# Editing a minibinder beside a loop tryptophan

A tryptophan on a loop is the landmark of this site on the DUF1801 domain-containing protein from Maritimibacter. Beside it, strands and further loops mix nonpolar side chains with positively charged ones.

Target sequence: MAGKAETDDMKALAQRLVAIIHAALPDATLGQKWNAPSFAVAGRDLITLNLPPKGGQVRVIFHRGAKAKDTDTGARLIDEPEGRLTWPSDQRAIACFKLGEDIDGDWLSRVCQNWVRAAALG

Starting minibinder, 93 residues: SENEPLSEDQVVDLALRLRLAIEENFDYVSKGFYKKAGLAGLPKKEREKYLKKLMKQLEIEILKQAAKAKKADSIKDIFMKVLGKAINEVASQ

Predicted complex (target, then binder):
């Protein structure tokens, strides 16, 4: 299990990620889903953080909520050419941000904006 | 194949899907819980105490069931199993 110092570092990392995402998506509503920060656009949660109890990293989960249709054909919802997302399915993607590593804020901002735009069109 | 286990990221994503499904179906979840646990006659503050216990138990069960899931498993079936097991656990206390 993560110690107190790592737990504080995890919270700080999550807060930094929240700040970057909110700046990229000024029209999004920041709330909580099961004690994790979550961003909703037009009443639909699209980006939700995951803080594993073991620590080590914070995940940013890109999704379209519980009711959106999904597939696993390889037709990913957005084009992300750097290959930094993992894709549980076509319309669900995860970015991992490790403790101690710099956050690529420009990349994260672009992915957030692309995700919200693509999710709005479908 | 259909018996292929989920990757770690797929487990994390499935857990989120289950959490969101519970929130979207909260009236069904809460009413079903109160009926099955015999809590409908209690004051609102007391019902909310048990509901908080249910929400904690739901998280435990979500993580357990998501870790066991296979690619071919129905998300609806997993949701119903999570809900049933969590309600039974809290109602047995």
């Amino acid at each position: 299990m993560a110690g107190k110092a790592e737990t504080d570092d995890m919270k700080a990392l999550a807060q930094r990620l929240v700040a970057i995402i909110h700046a990229a998506l000024p029209d999004a509503t920041l709330g909580q889903k099961w004690n994790a920060p979550s961003f909703a656009v037009a009443g639909r949660d699209l980006i939700t953080l995951n803080l594993p109890p073991k620590g080590g990293q914070v995940r940013v989960i890109f999704h379209r909520g519980a009711k959106a249709k999904d597939t696993d054909t390889g037709a990913r919802l957005i084009d992300e050419p750097e290959g930094r997302l993992t894709w549980p399915s076509d319309q669900r993607a995860i970015a991992c941000f490790k403790l101690g590593e710099d956050i690529d804020g420009d990349w994260l901002s672009r992915v957030c904006q692309n995700w919200v735009r693509a999710a709005a069109l479908g | 194949s259909e018996n292929e286990p989920l990757s770690e990221d797929q487990v994390v994503d499935l857990a989120l899907r289950l959490r969101l499904a519970i929130e979207e179906n909260f009236d069904y979840v809460s009413k079903g819980f109160y009926k099955k646990a015999g809590l409908a006659g209690l004051p609102k503050k007391e019902r909310e105490k048990y509901l908080k216990k249910l929400m904690k138990q739901l998280e435990i069960e979500i993580l357990k069931q998501a870790a066991k899931a296979k690619k071919a498993d129905s998300i609806k079936d997993i949701f119903m199993k999570v809900l049933g097991k969590a309600i039974n656990e809290v109602a047995s206390q």

The binder's first helix lies across the strands, with acidic residues facing target Arg59 and Arg92, and joins the second helix in surrounding target Trp34. Every structure and change in binding described here is a computational prediction, not an observation. Each trial edits the baseline, the best design so far, and is compared with it.

## D9E/L16F/Q57R

What does D9E/L16F/Q57R do to the starting design? It is predicted to be neutral and is not kept. Binder Glu9 only rests against target Thr86, whereas Asp9 hydrogen-bonds to it, pairs with Arg59 and touches Ile94. Binder Phe16 keeps leucine's contacts with target Thr48, Ile61 and His63 and adds Arg92, perhaps offsetting those losses. Binder position 57 makes no lasting contact either way.

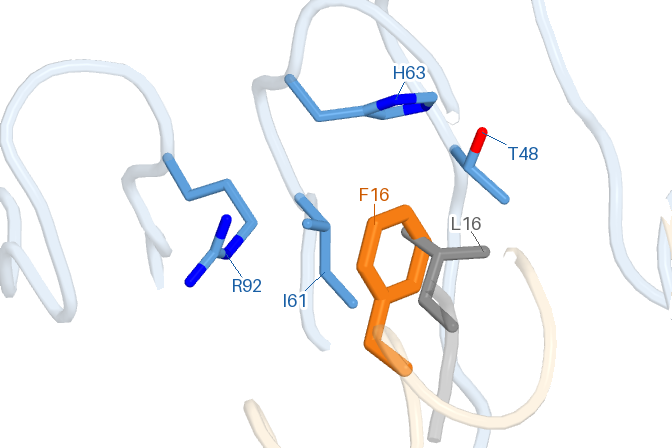
L16F beside target Thr48, Ile61, His63 and Arg92, with the old side chain gray, the new one orange and target residues blue. Each close-up shows one of several predicted models, with close polar atoms joined by dashes; the text follows the consensus of the predictions, so the two can differ.

## I22V/E23W

How does I22V/E23W fare, farther along the first helix? Predicted affinity decreases. Binder Val22 still touches target Trp34, but Trp23 merely leans on target Lys33, giving up glutamate's salt bridge to it and hydrogen bond to Trp34. Those losses may outweigh a new hydrogen bond from binder Glu24 to the backbone of target Ala66.

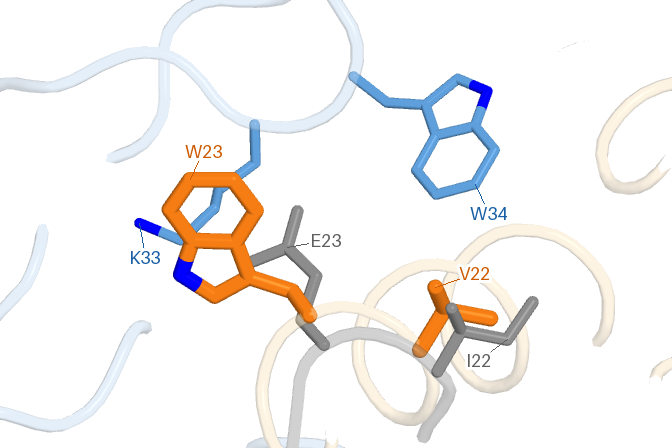
E23W and I22V beside target Lys33 and Trp34.

## R19K/L39V

What comes of the conservative pair R19K/L39V? It brings a predicted gain, and both edits enter the baseline. Binder Lys19, like the arginine before it, lies against target Trp34 and makes a backbone hydrogen bond with it. Position 39, in a binder loop, has no stable target contact before or after. The contacts do not explain the gain.

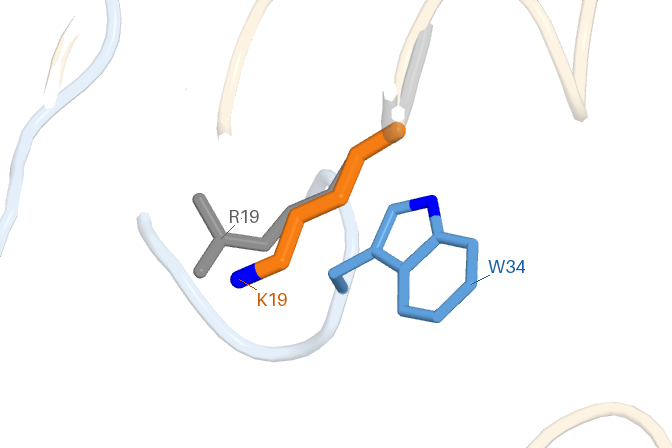
R19K beside target Trp34.

## K19M/S30A

Does K19M/S30A help or hurt? The calculation disfavors it. Binder Met19 stays against target Trp34 but loses the backbone hydrogen bond, while position 30 remains out of steady contact. Binder Gln10 also stops packing against target Pro88, as does binder Glu23 against Trp34. Either edit could be responsible.

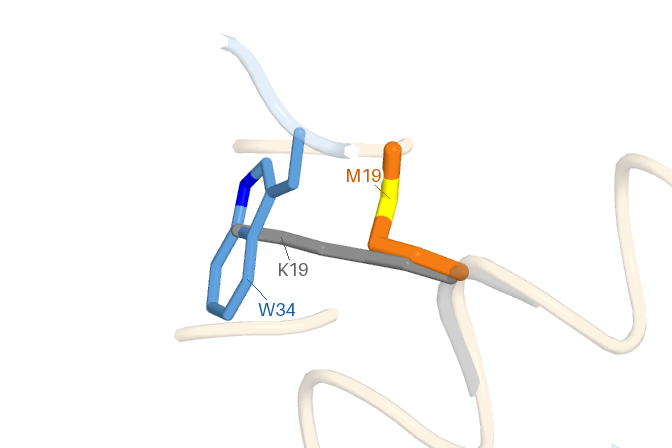
K19M beside target Trp34.

## R17H/L58E

What happens with R17H/L58E, an edit in each contacting helix? Predicted affinity decreases sharply. Binder His17 still touches target Arg92, without arginine's like charge, and reaches Ala66 as binder Leu20 shifts from that residue to target His63. Binder Leu58 grazes target Trp34, whereas Glu58 makes no lasting contact. A charge among the nonpolar residues around that ring may be costly, though the trial does not separate the edits.

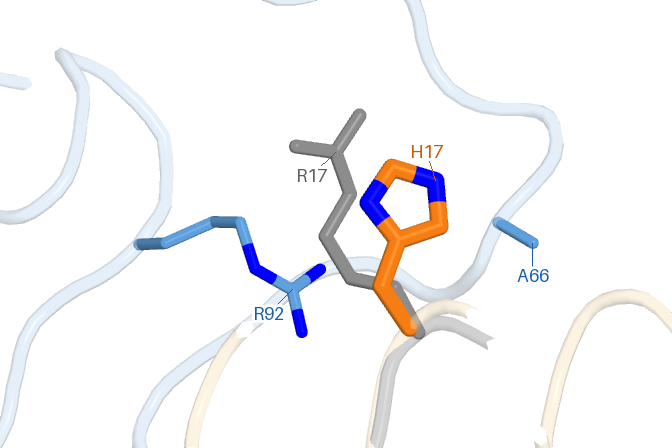
R17H beside target Ala66 and Arg92.

## R17V/L20Y

How is R17V/L20Y received? It is predicted to be deleterious. Binder Val17 keeps contact with target Arg92 and removes the like charge. Binder Tyr20 stays on target Lys33 but leaves Gly65 and Ala66 for Asp45 and His63, hydrogen-bonding to Ser38 and Thr48. Binder Glu24 also gains bonds to the target backbone. These additions do not account for the loss, although new hydrogen bonds need not repay the cost of taking polar groups out of water.

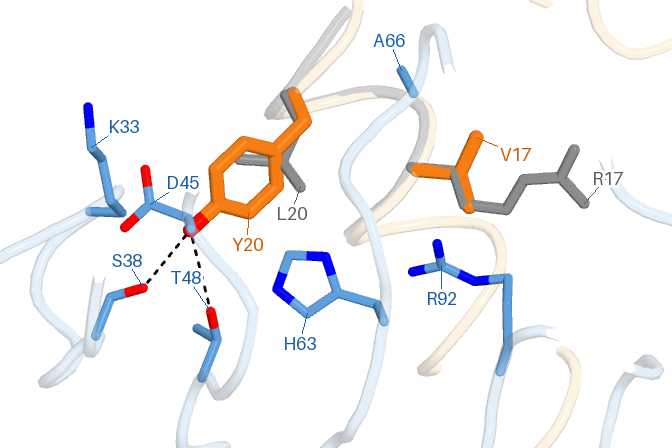
L20Y and R17V among target Lys33, Ser38, Asp45, Thr48, His63, Ala66 and Arg92.

## L20A/L58Y

What if one leucine shrinks and another grows, as in L20A/L58Y? The predicted loss is large. The binder cannot be placed reliably, so there are no new contacts to read. Alanine may be too short to replace binder Leu20 against target Lys33, Gly65 and Ala66, and binder Tyr58 may crowd the space near target Trp34.

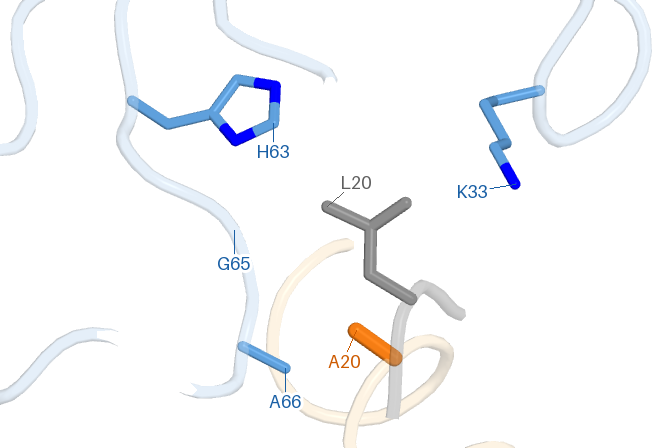
L20A with target Lys33, His63, Gly65 and Ala66.

## D13W/K19Y/M55F

What do the aromatic rings of D13W/K19Y/M55F bring? This variant is far inferior by the score, and its position on the target is uncertain. In the baseline, binder Asp13 touches target Pro88 and pairs with Arg92, while binder Lys19 and Met55 flank target Trp34. Removing the acid and crowding the tryptophan are both plausible causes.

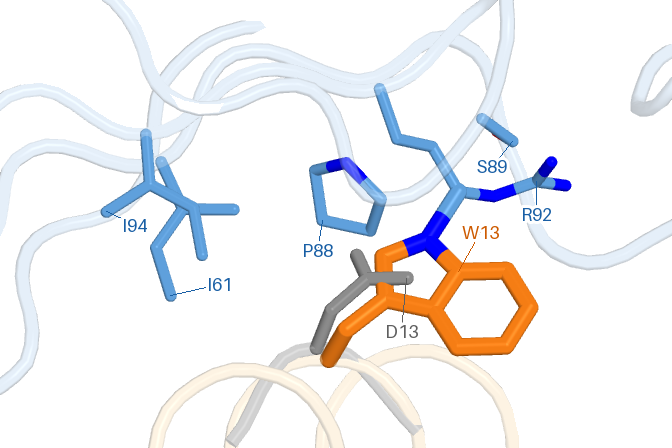
D13W with target Ile61, Pro88, Ser89, Arg92 and Ile94.

## L16I/A21S

How much does L16I/A21S matter? Predicted affinity decreases. Binder Ile16 keeps target Ile61 but trades Thr48 and His63 for Asn50, while binder Ser21, like alanine, only brushes target Ala66. Binder Glu8 and Asp9 also lose their salt bridges to target Arg59. Isoleucine branches closer to the backbone than leucine, which may change how the helix sits on the strands.

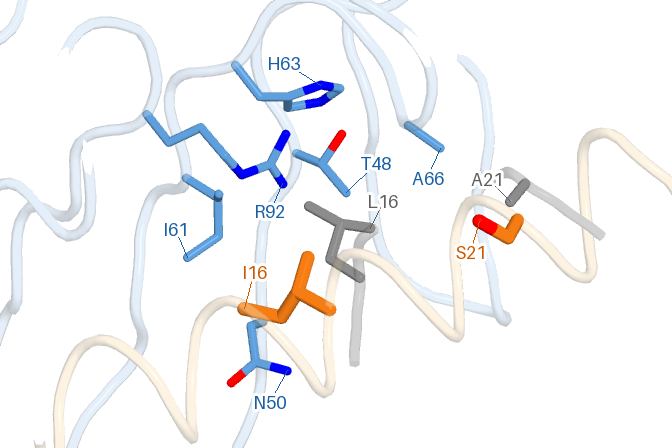
L16I and A21S among target Thr48, Asn50, Ile61, His63, Ala66 and Arg92.

## V12E/M55R

Which way do the new charges of V12E/M55R move the design? The calculation strongly disfavors them and yields no dependable complex. Binder Val12 normally sits against target Asn50 and Arg59, and binder Met55 against target Trp34. Even with an arginine near the new acid, partly burying charges in these packing positions probably costs more than it returns.

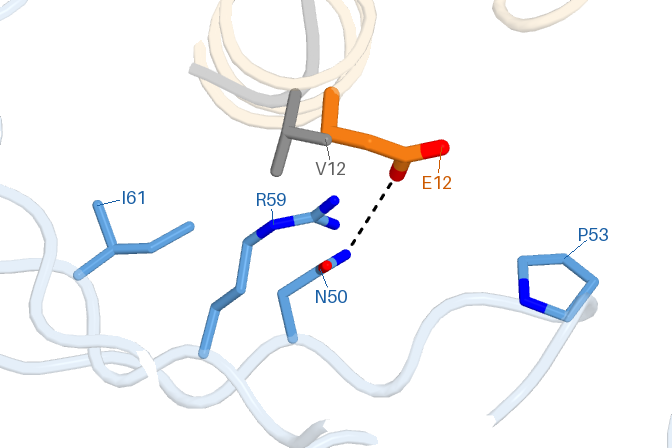
V12E with target Asn50, Pro53, Arg59 and Ile61.

## V12A/L16G/R17L

What follows from V12A/L16G/R17L, all on the first helix? A large predicted loss follows, with no trustworthy bound arrangement. The edits trim side chains that cover target Thr48, Asn50, Arg59, Ile61 and His63, and replace the one beside target Arg92. Lost packing is a likely cause, and glycine may also loosen the helix.

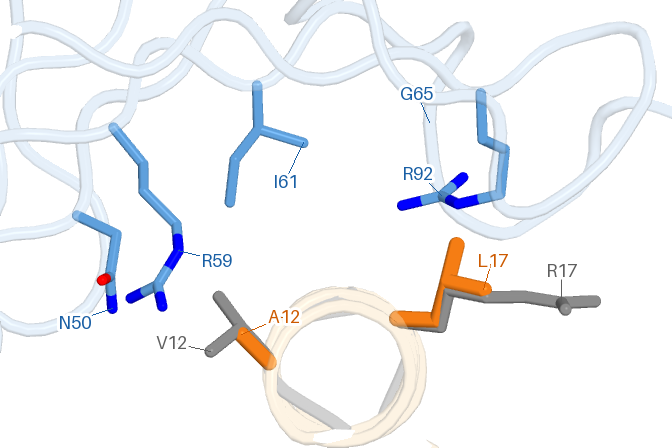
V12A and R17L, laid onto the earlier design's pose, with target Asn50, Arg59, Ile61, Gly65 and Arg92.

## K19R/L63I

What happens when arginine returns in K19R/L63I? The result is inferior by the score. Binder Arg19 reproduces lysine's packing and backbone hydrogen bond with target Trp34, and binder Ile62 gains contact with that residue. Binder position 63 has no steady target partner in either form. The contacts leave this loss unexplained.

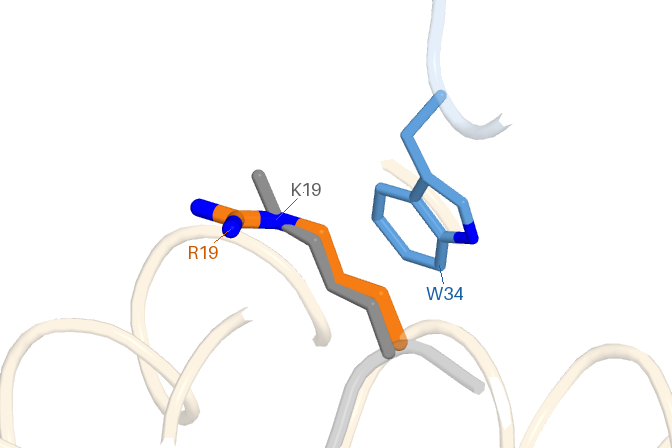
K19R beside target Trp34.

## E8L/D9T/K19A

How does the design respond when E8L/D9T/K19A removes charges? Predicted affinity decreases greatly, and the binder shifts. Both binder acids give up their salt bridges to target Arg59, and Thr9 touches target Pro88 instead of Thr86 and Ile94. Binder Leu8 and Ala19 find no lasting partner, and Val12 moves from target Asn50 and Arg59 to Pro88. Together, the replaced side chains seem to hold the helix in register.

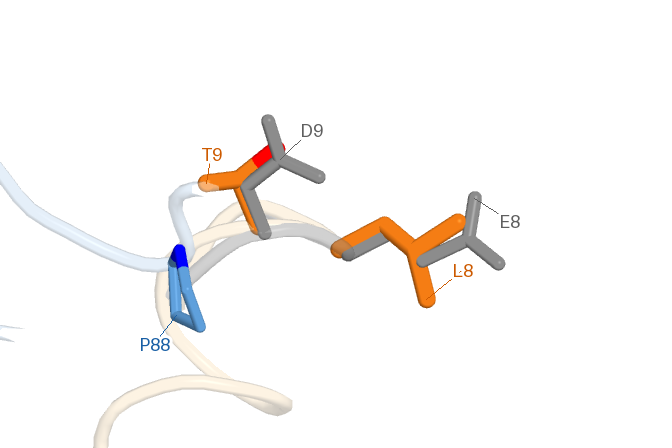
D9T and E8L with target Pro88, the old binder laid onto the new pose.

## D9M/K19E

Where does D9M/K19E lead? It leads to a predicted loss. Binder Met9 lies against target Arg59, Thr86 and Ile94 without aspartate's salt bridge or hydrogen bond. Binder Glu19 touches target Trp34 but lacks the backbone hydrogen bond. Gains elsewhere, including a bond from binder Gln10 to the backbone of target Pro88, apparently do not compensate.

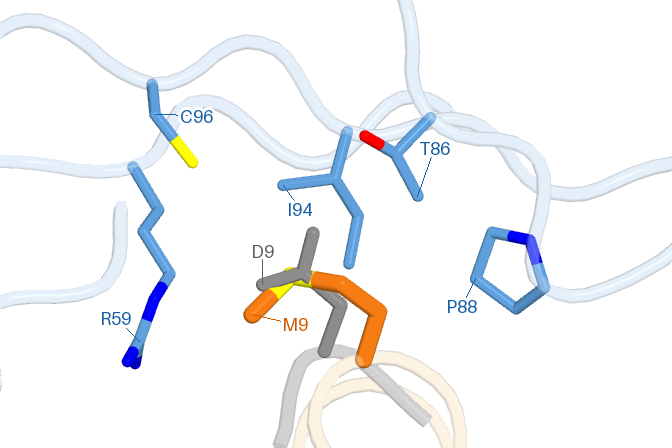
D9M among target Arg59, Thr86, Pro88, Ile94 and Cys96.

## L16H/K19M

What is the effect of L16H/K19M? Predicted affinity increases, and both edits join the baseline. Binder His16 gives up target Thr48, keeps Ile61 and His63, and hydrogen-bonds to Arg92. Binder Met19 packs against target Trp34 without lysine's hydrogen bond, and binder Leu58 settles against that ring, although binder Glu23 loses its salt bridge to target Lys33.

K19M is disfavored alongside S30A, so histidine, able both to pack and to accept a hydrogen bond, is a plausible source of the gain. Neither edit is tested alone, however.

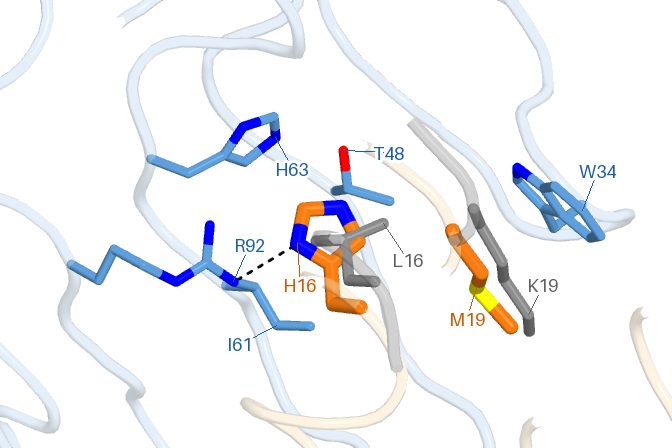
L16H and K19M among target Trp34, Thr48, Ile61, His63 and Arg92.

## E24K/Y28A/L63N

What does E24K/Y28A/L63N change? It is predicted to be beneficial and becomes the baseline. Binder Lys24, like glutamate, only skims target Ala66, and binder positions 28 and 63 make no stable contact before or after. Binder Asp13 loses its packing against target Arg92 but keeps the salt bridge. The contacts offer no reason for the gain.

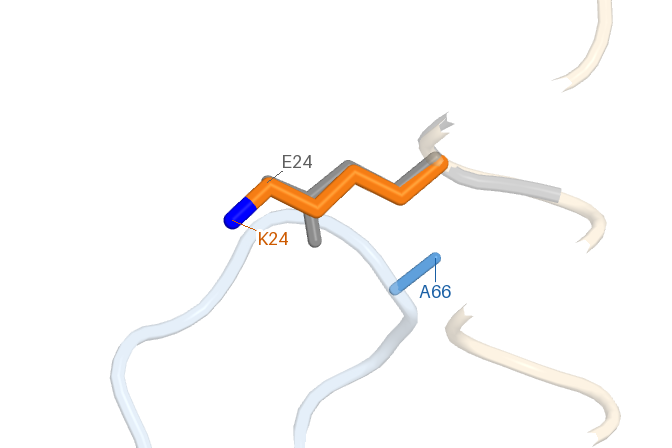
E24K beside target Ala66.

## What this target wants

That last baseline is the best design overall, carrying L16H/R19M/E24K/Y28A/L39V/L63N relative to the start. It is far superior to the starting design by the score, and its interface is predicted with confidence.

Final sequence: SENEPLSEDQVVDLAHRLMLAIEKNFDAVSKGFYKKAGVAGLPKKEREKYLKKLMKQLEIEINKQAAKAKKADSIKDIFMKVLGKAINEVASQ

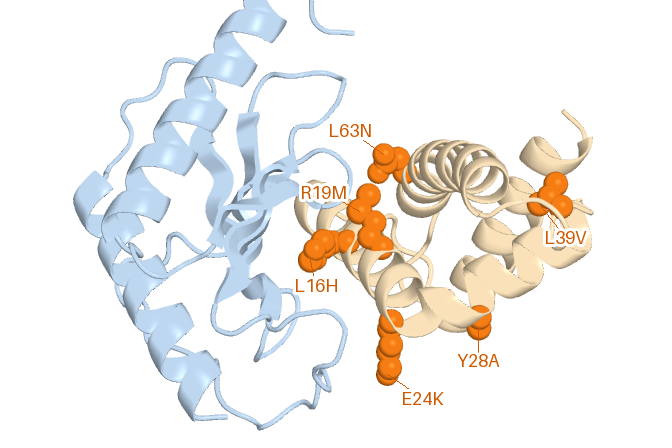
The whole final complex, with the target pale blue, the binder pale orange and side chains that differ from the start as orange spheres.

The predictions favor a largely nonpolar cradle for target Trp34, made here by binder Met19, Ile22, Met55, Leu58 and Ile62. At its edge, binder Glu23 hydrogen-bonds to the tryptophan, and binder Glu59 packs against it while bonding to target Asn35. The backbone hydrogen bond at binder position 19 is dispensable, at least alongside His16.

Along the first helix, they favor acids at binder positions 8, 9 and 13, facing target Lys54, Arg59 and Arg92. Packing comes from a compact nonpolar residue at binder position 12, leucine at 20, and a side chain at 16 that covers target Ile61 and His63, with histidine also bonding to Arg92.

They disfavor variants that strip those acids, cut back binder positions 12, 16 or 20, or put charges or aromatic bulk at binder positions 55 and 58. Because every trial combines edits, each of these preferences is an inference, and extra contacts alone do not ensure a predicted gain.